Designing a minibinder for a MarR family regulator

How can a small protein grip a largely helical surface where greasy side chains lie among charged ones? It has to bury the former without leaving the latter short of partners. The target is a DNA-binding transcriptional regulator of the MarR family from Nocardiaceae, and the binder has 67 residues.

Target sequence: MAVRTTTAEALVEEVFLFGRALKNAVTTGDESSPLPQALTGVLAILATEGECRQTDLANRLCVSQSALSRQIADLVDLGYIDRTPDPDDKRASRVCVSAEGQQKLAVIWDRRARRLREMLSEWSETEALAALDSIRKLNTTFNEDAHDAAHLKLIAR

Starting binder: MSALLPGISPSLFRLFVFLDLLGQLEDNVREEFEAAGGDGESAEAFRERVYAEAKRRAEAYMRRLEQ

Structure prediction before any mutation:
């Protein structure tokens, strides 16, 4: 029996809603050592990029220099980012995640990983495998109709 | 690169980077749109516009990261 239009529309809507629900569920438990998510985002990106110029980071993120500068200053004050003058241009700053910043990010992300495991702890293996198979089928279906950026779109949901 | 977080799989690492980036971009995009002024849209329409733009930027970043 071919899929009904209403069922297909419900699937697409649920996938869209799932991405926001996952984000909210994963980040809710960060209260014991609160760091605003915007600042956590700066730490996460800088940890991925490594040491770089502050201006290059702002350009890569497509954010204003002034907004990023405030966020960097906050993280320097917290001890999570080291900021030094650029040796080739003394008006520029280079930034990197400090050892304390790396530890803070690791604590936040480890807690999130534990929460993900806890959320599914009452699922049977059979239920989890069936859901995984259905999600993979959806991924395949959508990727056959789109060749670029499909990977990033699935992450965003 | 995952040396920062040895207990996190590559898939979870990418998910957490994306979620934190999206949260940062939502704040920054919201400030940009507020500074530009509204044009009569509802609060819900404004939030959706902010989210859509933040998501677009986050996706572009993640694509470049995986080159």
């Amino acid at each position: 029996m071919a899929v009904r239009t209403t069922t297909a529309e419900a699937l697409v809507e649920e996938v869209f809603l799932f991405g926001r629900a996952l984000k909210n569920a994963v980040t809710t438990g960060d209260e014991s050592s609160p760091l605003p998510q915007a600042l956590t985002g700066v730490l996460a990106i800088l940890a991925t990029e490594g040491e770089c110029r502050q201006t290059d980071l702002a350009n890569r993120l497509c954010v204003s220099q002034s907004a990023l500068s405030r966020q960097i200053a906050d993280l320097v004050d917290l001890g999570y980012i080291d900021r030094t003058p650029d040796p080739d241009d003394k008006r520029a700053s280079r930034v990197c995640v400090s050892a304390e910043g790396q530890q803070k990010l690791a604590v936040i992300w480890d807690r999130r990983a534990r929460r993900l495991r806890e959320m599914l702890s009452e699922w049977s293996e059979t239920e989890a495998l069936a859901a995984l198979d259905s999600i993979r089928k959806l991924n395949t279906t959508f990727n056959e109709d789109a060749h670029d950026a499909a990977h990033l779109k699935l992450i965003a949901r | 690169m995952s040396a920062l977080l040895p207990g996190i799989s590559p898939s979870l690492f990418r998910l957490f980077v994306f979620l934190d980036l999206l949260g940062q971009l939502e704040d920054n995009v919201r400030e940009e749109f507020e500074a530009a002024g509204g044009d009569g849209e509802s609060a819900e329409a404004f939030r959706e516009r902010v989210y859509a733009e933040a998501k677009r930027r986050a996706e572009a970043y993640m694509r470049r990261l995986e080159q």

All structures and binding effects here are computer predictions, not measurements. Each variant is compared with the parent sequence, the best binder so far.

1. What happens with F16L and F18M? In the binder's first helix, F16 nestles among the target's V26, W109, R112, A113 and L116, while F18 has no lasting contact. Predicted affinity is much lower, and no reliable pose emerges. Leucine may underfill the ring's pocket, though the substitutions are not tested separately.

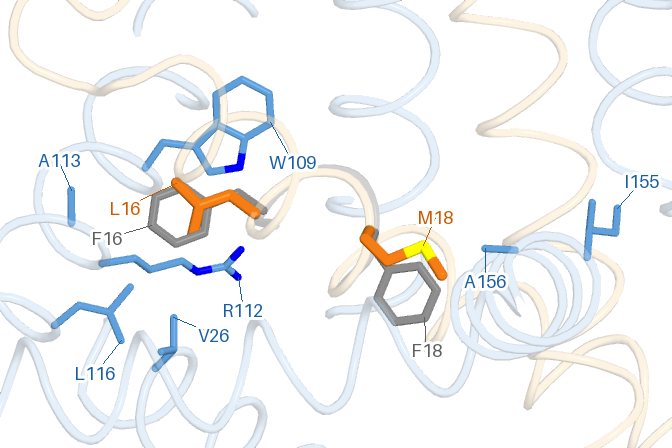
F16L and F18M near the target's V26, W109 and R112, with old side chains gray, new ones orange and target residues blue. Dashes in these pictures mark polar contacts in a single prediction; the text goes by what most predictions agree on, which may be fewer bonds.

2. How do M62R and L65M fare? In the binder's second helix, M62 has no steady partner and L65 rests against the target's T48. The pair is computed to be strongly unfavorable. With the pose uncertain, contacts cannot explain why.

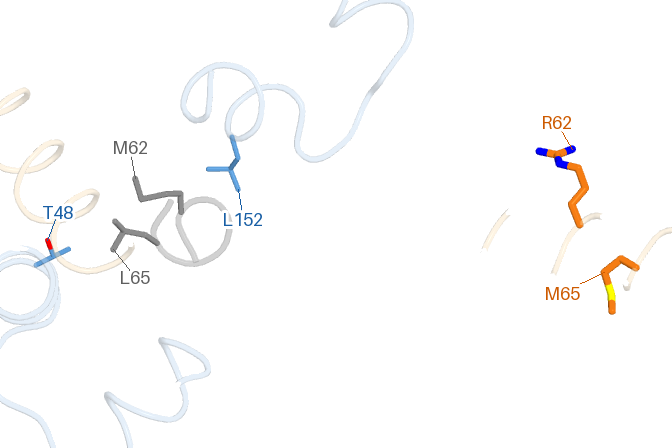
L65M and M62R, laid onto the parent's pose, near the target's T48 and L152.

3. What about L5S with F18R? Binder L5, in the opening loop, leans on the target's A106 and W109; F18 lacks a partner. This variant is inferior by the score. S5 hydrogen-bonds to the target's D110, R18 finds nothing, and binder L4 loses the target's Q102. A polar bond may be poor compensation for nonpolar packing.

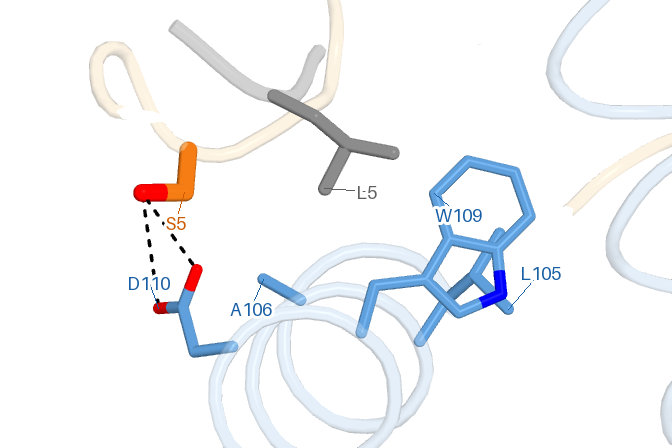
L5S beside the target's A106, W109 and D110.

4. What follows from R57I and Y61Q? Binder R57 hydrogen-bonds to the backbone of the target's C62, while Y61 covers the target's I45 and L61 and bonds to its E49. Predicted affinity is far lower, with no trustworthy pose. Isoleucine cannot donate arginine's bond and glutamine lacks tyrosine's broad face, so either could be responsible.

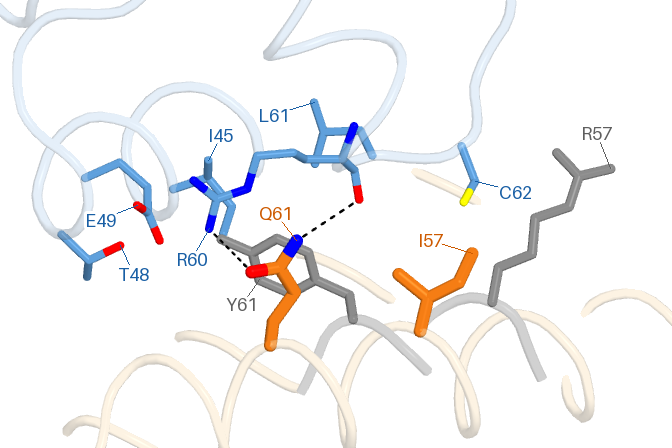
Y61Q and R57I near the target's I45, E49, L61 and C62.

5. What do E26L and E31N do? These binder glutamates form salt bridges with the target's K23 and R70, respectively. Predicted affinity is essentially unchanged. Neither replacement holds a contact, suggesting that the bridges add little, as is common where water competes for charges.

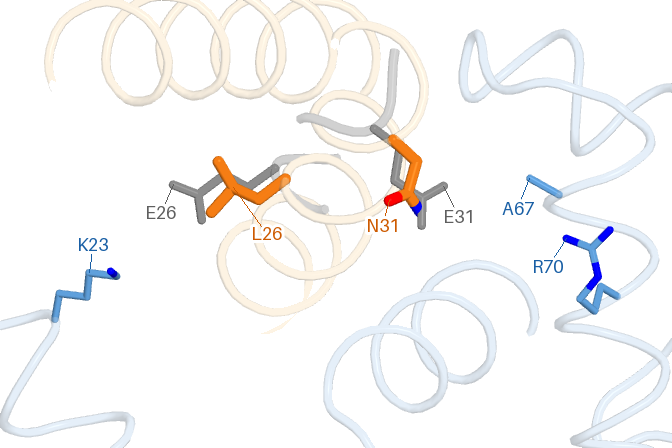
E31N and E26L near the target's K23 and R70.

6. And D20G with L21F? Binder D20 pairs with the target's R112, hydrogen-bonds to its Q37 and W109 and touches its T40; binder L21 meets the target's I45. By the score the variant is far inferior, and its placement is doubtful. Glycine discards the polar network and can loosen a helix, while phenylalanine may crowd the interface.

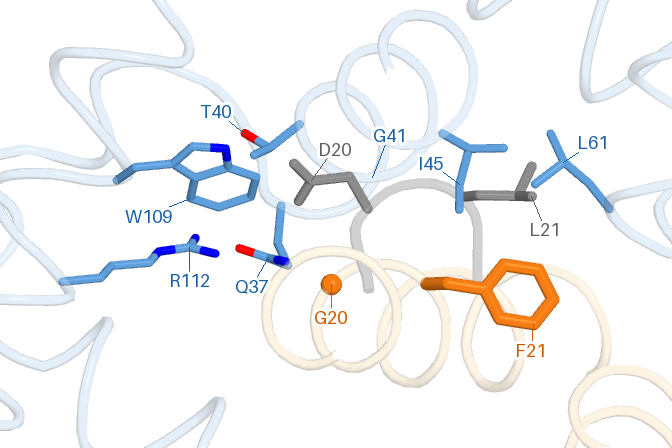
D20G and L21F among the target's Q37, I45, W109 and R112.

7. Do E32N and Y51F make a difference? Binder E32 grazes the target's C62, and Y51 lies against the target's R20. The combination is computed to be unfavorable. N32 has no partner, F51 only brushes that arginine, and binder E31 loses its bridge. Since that bridge seemed dispensable earlier, the missing tyrosine hydroxyl may matter more.

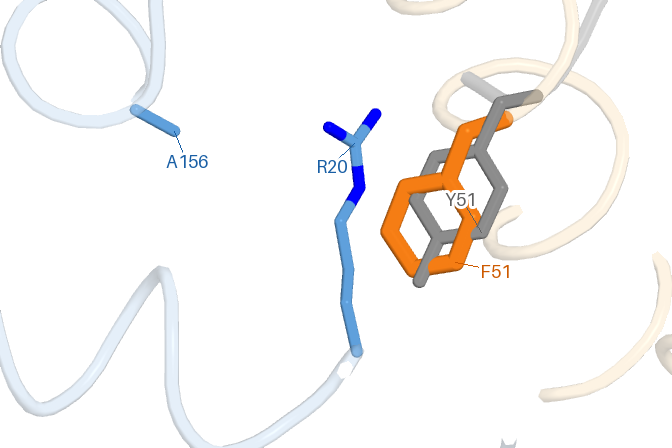
Y51F beside the target's R20.

8. Where do L4W and L65I lead? Binder L4 touches the target's A47 and Q102, and L65 its T48. By the score, variant and parent are about level. W4 additionally reaches the target's V97 and L105, and I65 keeps the old contact. Touching more residues need not raise predicted affinity.

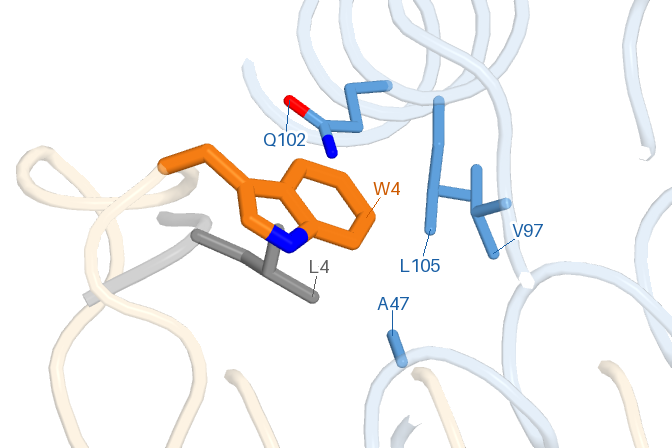
L4W among the target's A47, V97, Q102 and L105.

9. What of F18A with K55Y? Neither binder residue engages the target steadily. The computed effect is neutral, and the replacements stay unengaged. Position 18 apparently needs no ring, which points toward F16L as the trouble in the first variant.

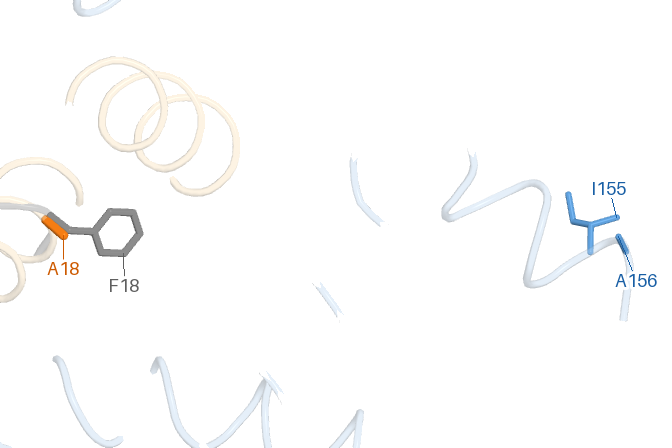
F18A near the target's I155 and A156.

10. How do L25V and E26D turn out? Binder L25 skims the target's L61 and V63, and E26 pairs with its K23. Predicted affinity is much lower, and no dependable pose is found. Losing the bridge was tolerated before, so the cause may instead be that valine and aspartate both form helices poorly.

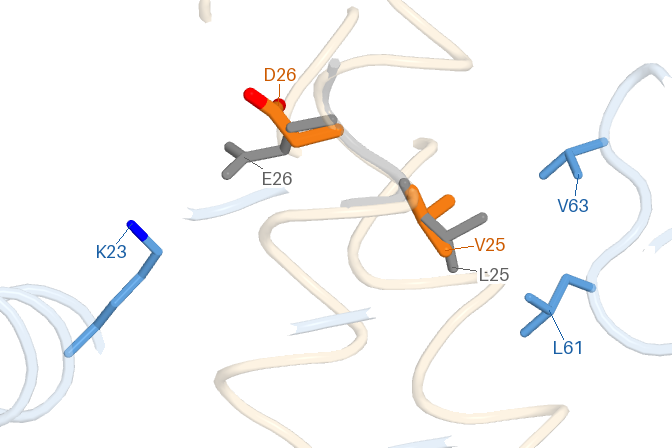
L25V and E26D near the target's K23, L61 and V63.

11. What comes of E59L and A60G? Both binder positions lie in the second helix without steady target contacts. The variant proves inferior by the score. The new residues gain no partners. Binder L19 loses its backbone bond to the target's Q37, but so do the neutral variants; glycine weakening the helix is a likelier explanation.

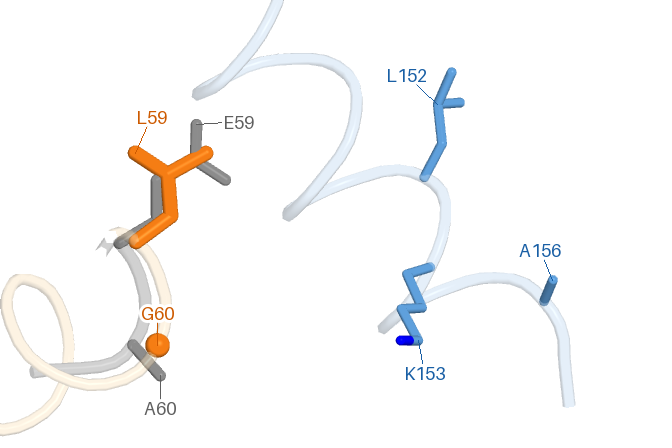
E59L and A60G near the target's L152, K153 and A156.

12. And R57L with R63Y? Binder R57 bonds to the target's C62 backbone, whereas R63 has no regular partner. These substitutions are computed to be highly unfavorable, leaving the pose unresolved. Both variants lacking R57 fare badly, which implicates it without isolating it.

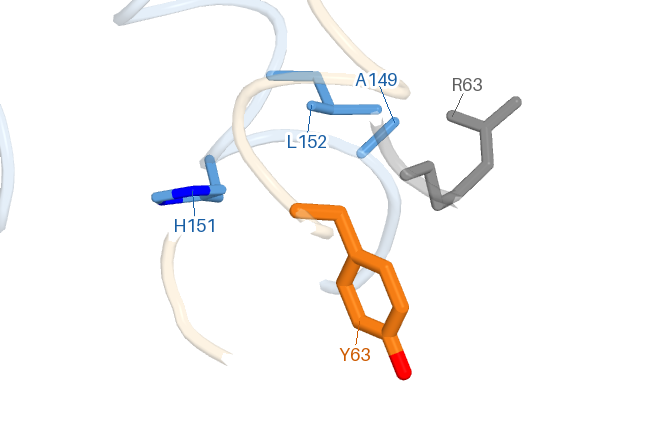
R63Y, laid onto the parent's pose, near the target's A149, H151 and L152.

13. What results from V17L and L21A? Binder V17 touches the target's W109, and L21 its I45. Predicted affinity is higher, and this becomes the parent sequence. L17 reaches the target's A44, I45 and T48, while A21 still meets I45. The positions sit a helical turn apart, so shrinking one plausibly makes room for the other. Leucine also suits a helix better than valine.

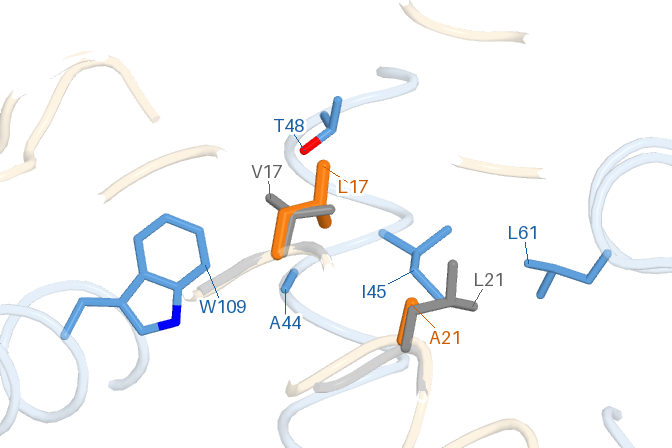
V17L and L21A beside the target's A44, I45, T48 and W109.

14. How do D20L and L25I compare with this parent? Binder D20 retains its polar links to the target's Q37, W109 and R112, though it lies near the target's like-charged D30; L25 skims the target's L61 and V63. Predicted affinity is far lower, with no credible pose. Leucine, like glycine, cannot supply aspartate's bonds, although isoleucine's branching could also strain the helix.

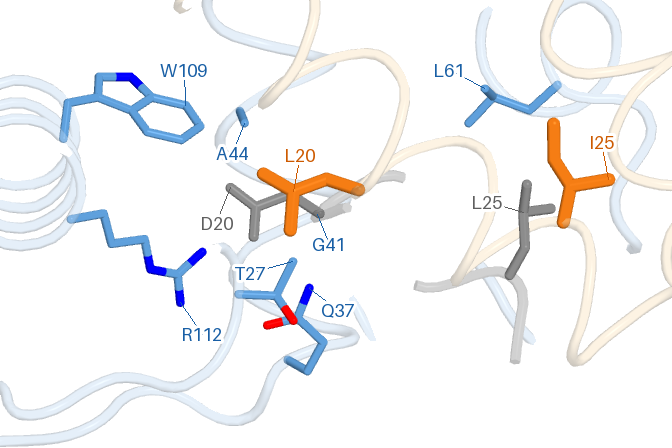
D20L and L25I near the target's Q37, L61, W109 and R112.

15. What about F13S with Q24F? Binder F13 rests on the target's W109; Q24 lies against the target's A38, G41 and V42 and hydrogen-bonds to its Q71. The variant is superior by the score, and both substitutions carry forward. F24 extends to the target's I45, L61, V63 and L68. S13 hardly reaches the target's W109, but binder I8 now meets it. Filling a nonpolar hollow probably outweighs the lost bonds, including binder D20's to the target's Q37.

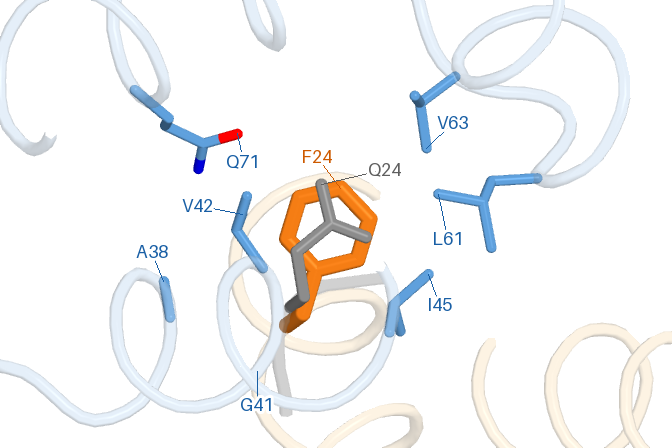
Q24F among the target's A38, V42, I45, L61, V63 and Q71.

16. What do L5V and L25Y bring? Binder L5 now contacts the target's L105 and W109, while L25 still only skims its L61 and V63. The pair is computed to be favorable and is kept. V5 adds the target's A106, and Y25 lies against the target's L61 and hydrogen-bonds to its backbone. Binder L4 gains a backbone bond to the target's Q102, though F24 loses some reach. Valine preserves the nonpolar character that serine lacked, and tyrosine combines packing with bonding, so both may contribute.

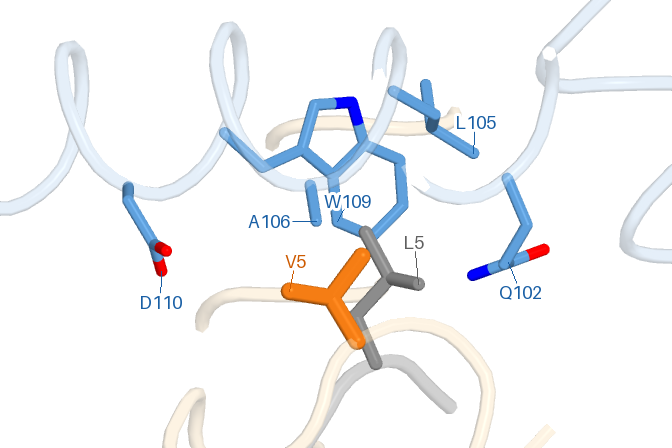
L5V beside the target's L105, A106 and W109.

This last variant is the best overall, carrying L5V, F13S, V17L, L21A, Q24F and L25Y. Its predicted affinity is far higher than the starting binder's, and its interface is modelled with confidence.

Final binder: MSALVPGISPSLSRLFLFLDALGFYEDNVREEFEAAGGDGESAEAFRERVYAEAKRRAEAYMRRLEQ

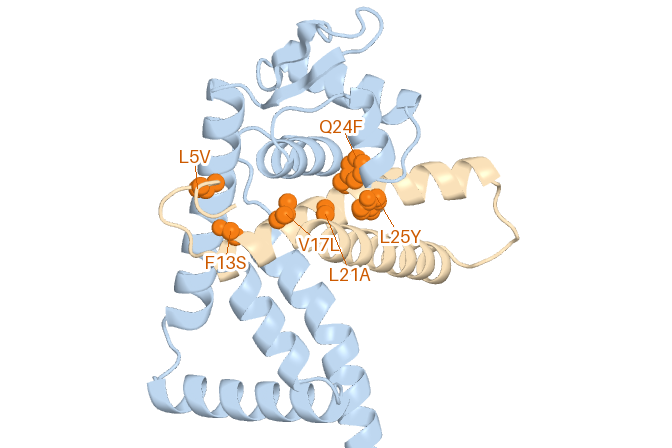
The final complex, with the target pale blue, the binder pale orange and side chains that differ from the start as orange spheres.

So what does this target want? The predictions favor nonpolar binder residues at 4 and 5, aromatic F16 by the target's W109, L17 paired with a small residue at 21, F24 in the hollow around the target's V42 and I45, and Y25 against its L61. They favor keeping the binder's D20 for the target's R112 and W109, Y51 for its R20, and Y61 for its I45 and E49. Binder R57 also seems worth retaining, although its bond is absent from the final model. The salt bridges from binder positions 26 and 31 appear optional. With the caution that every substitution came paired, the predictions argue against serine at 5, glycine within the helices, valine or isoleucine at 25, and giving up the carboxylate at 20.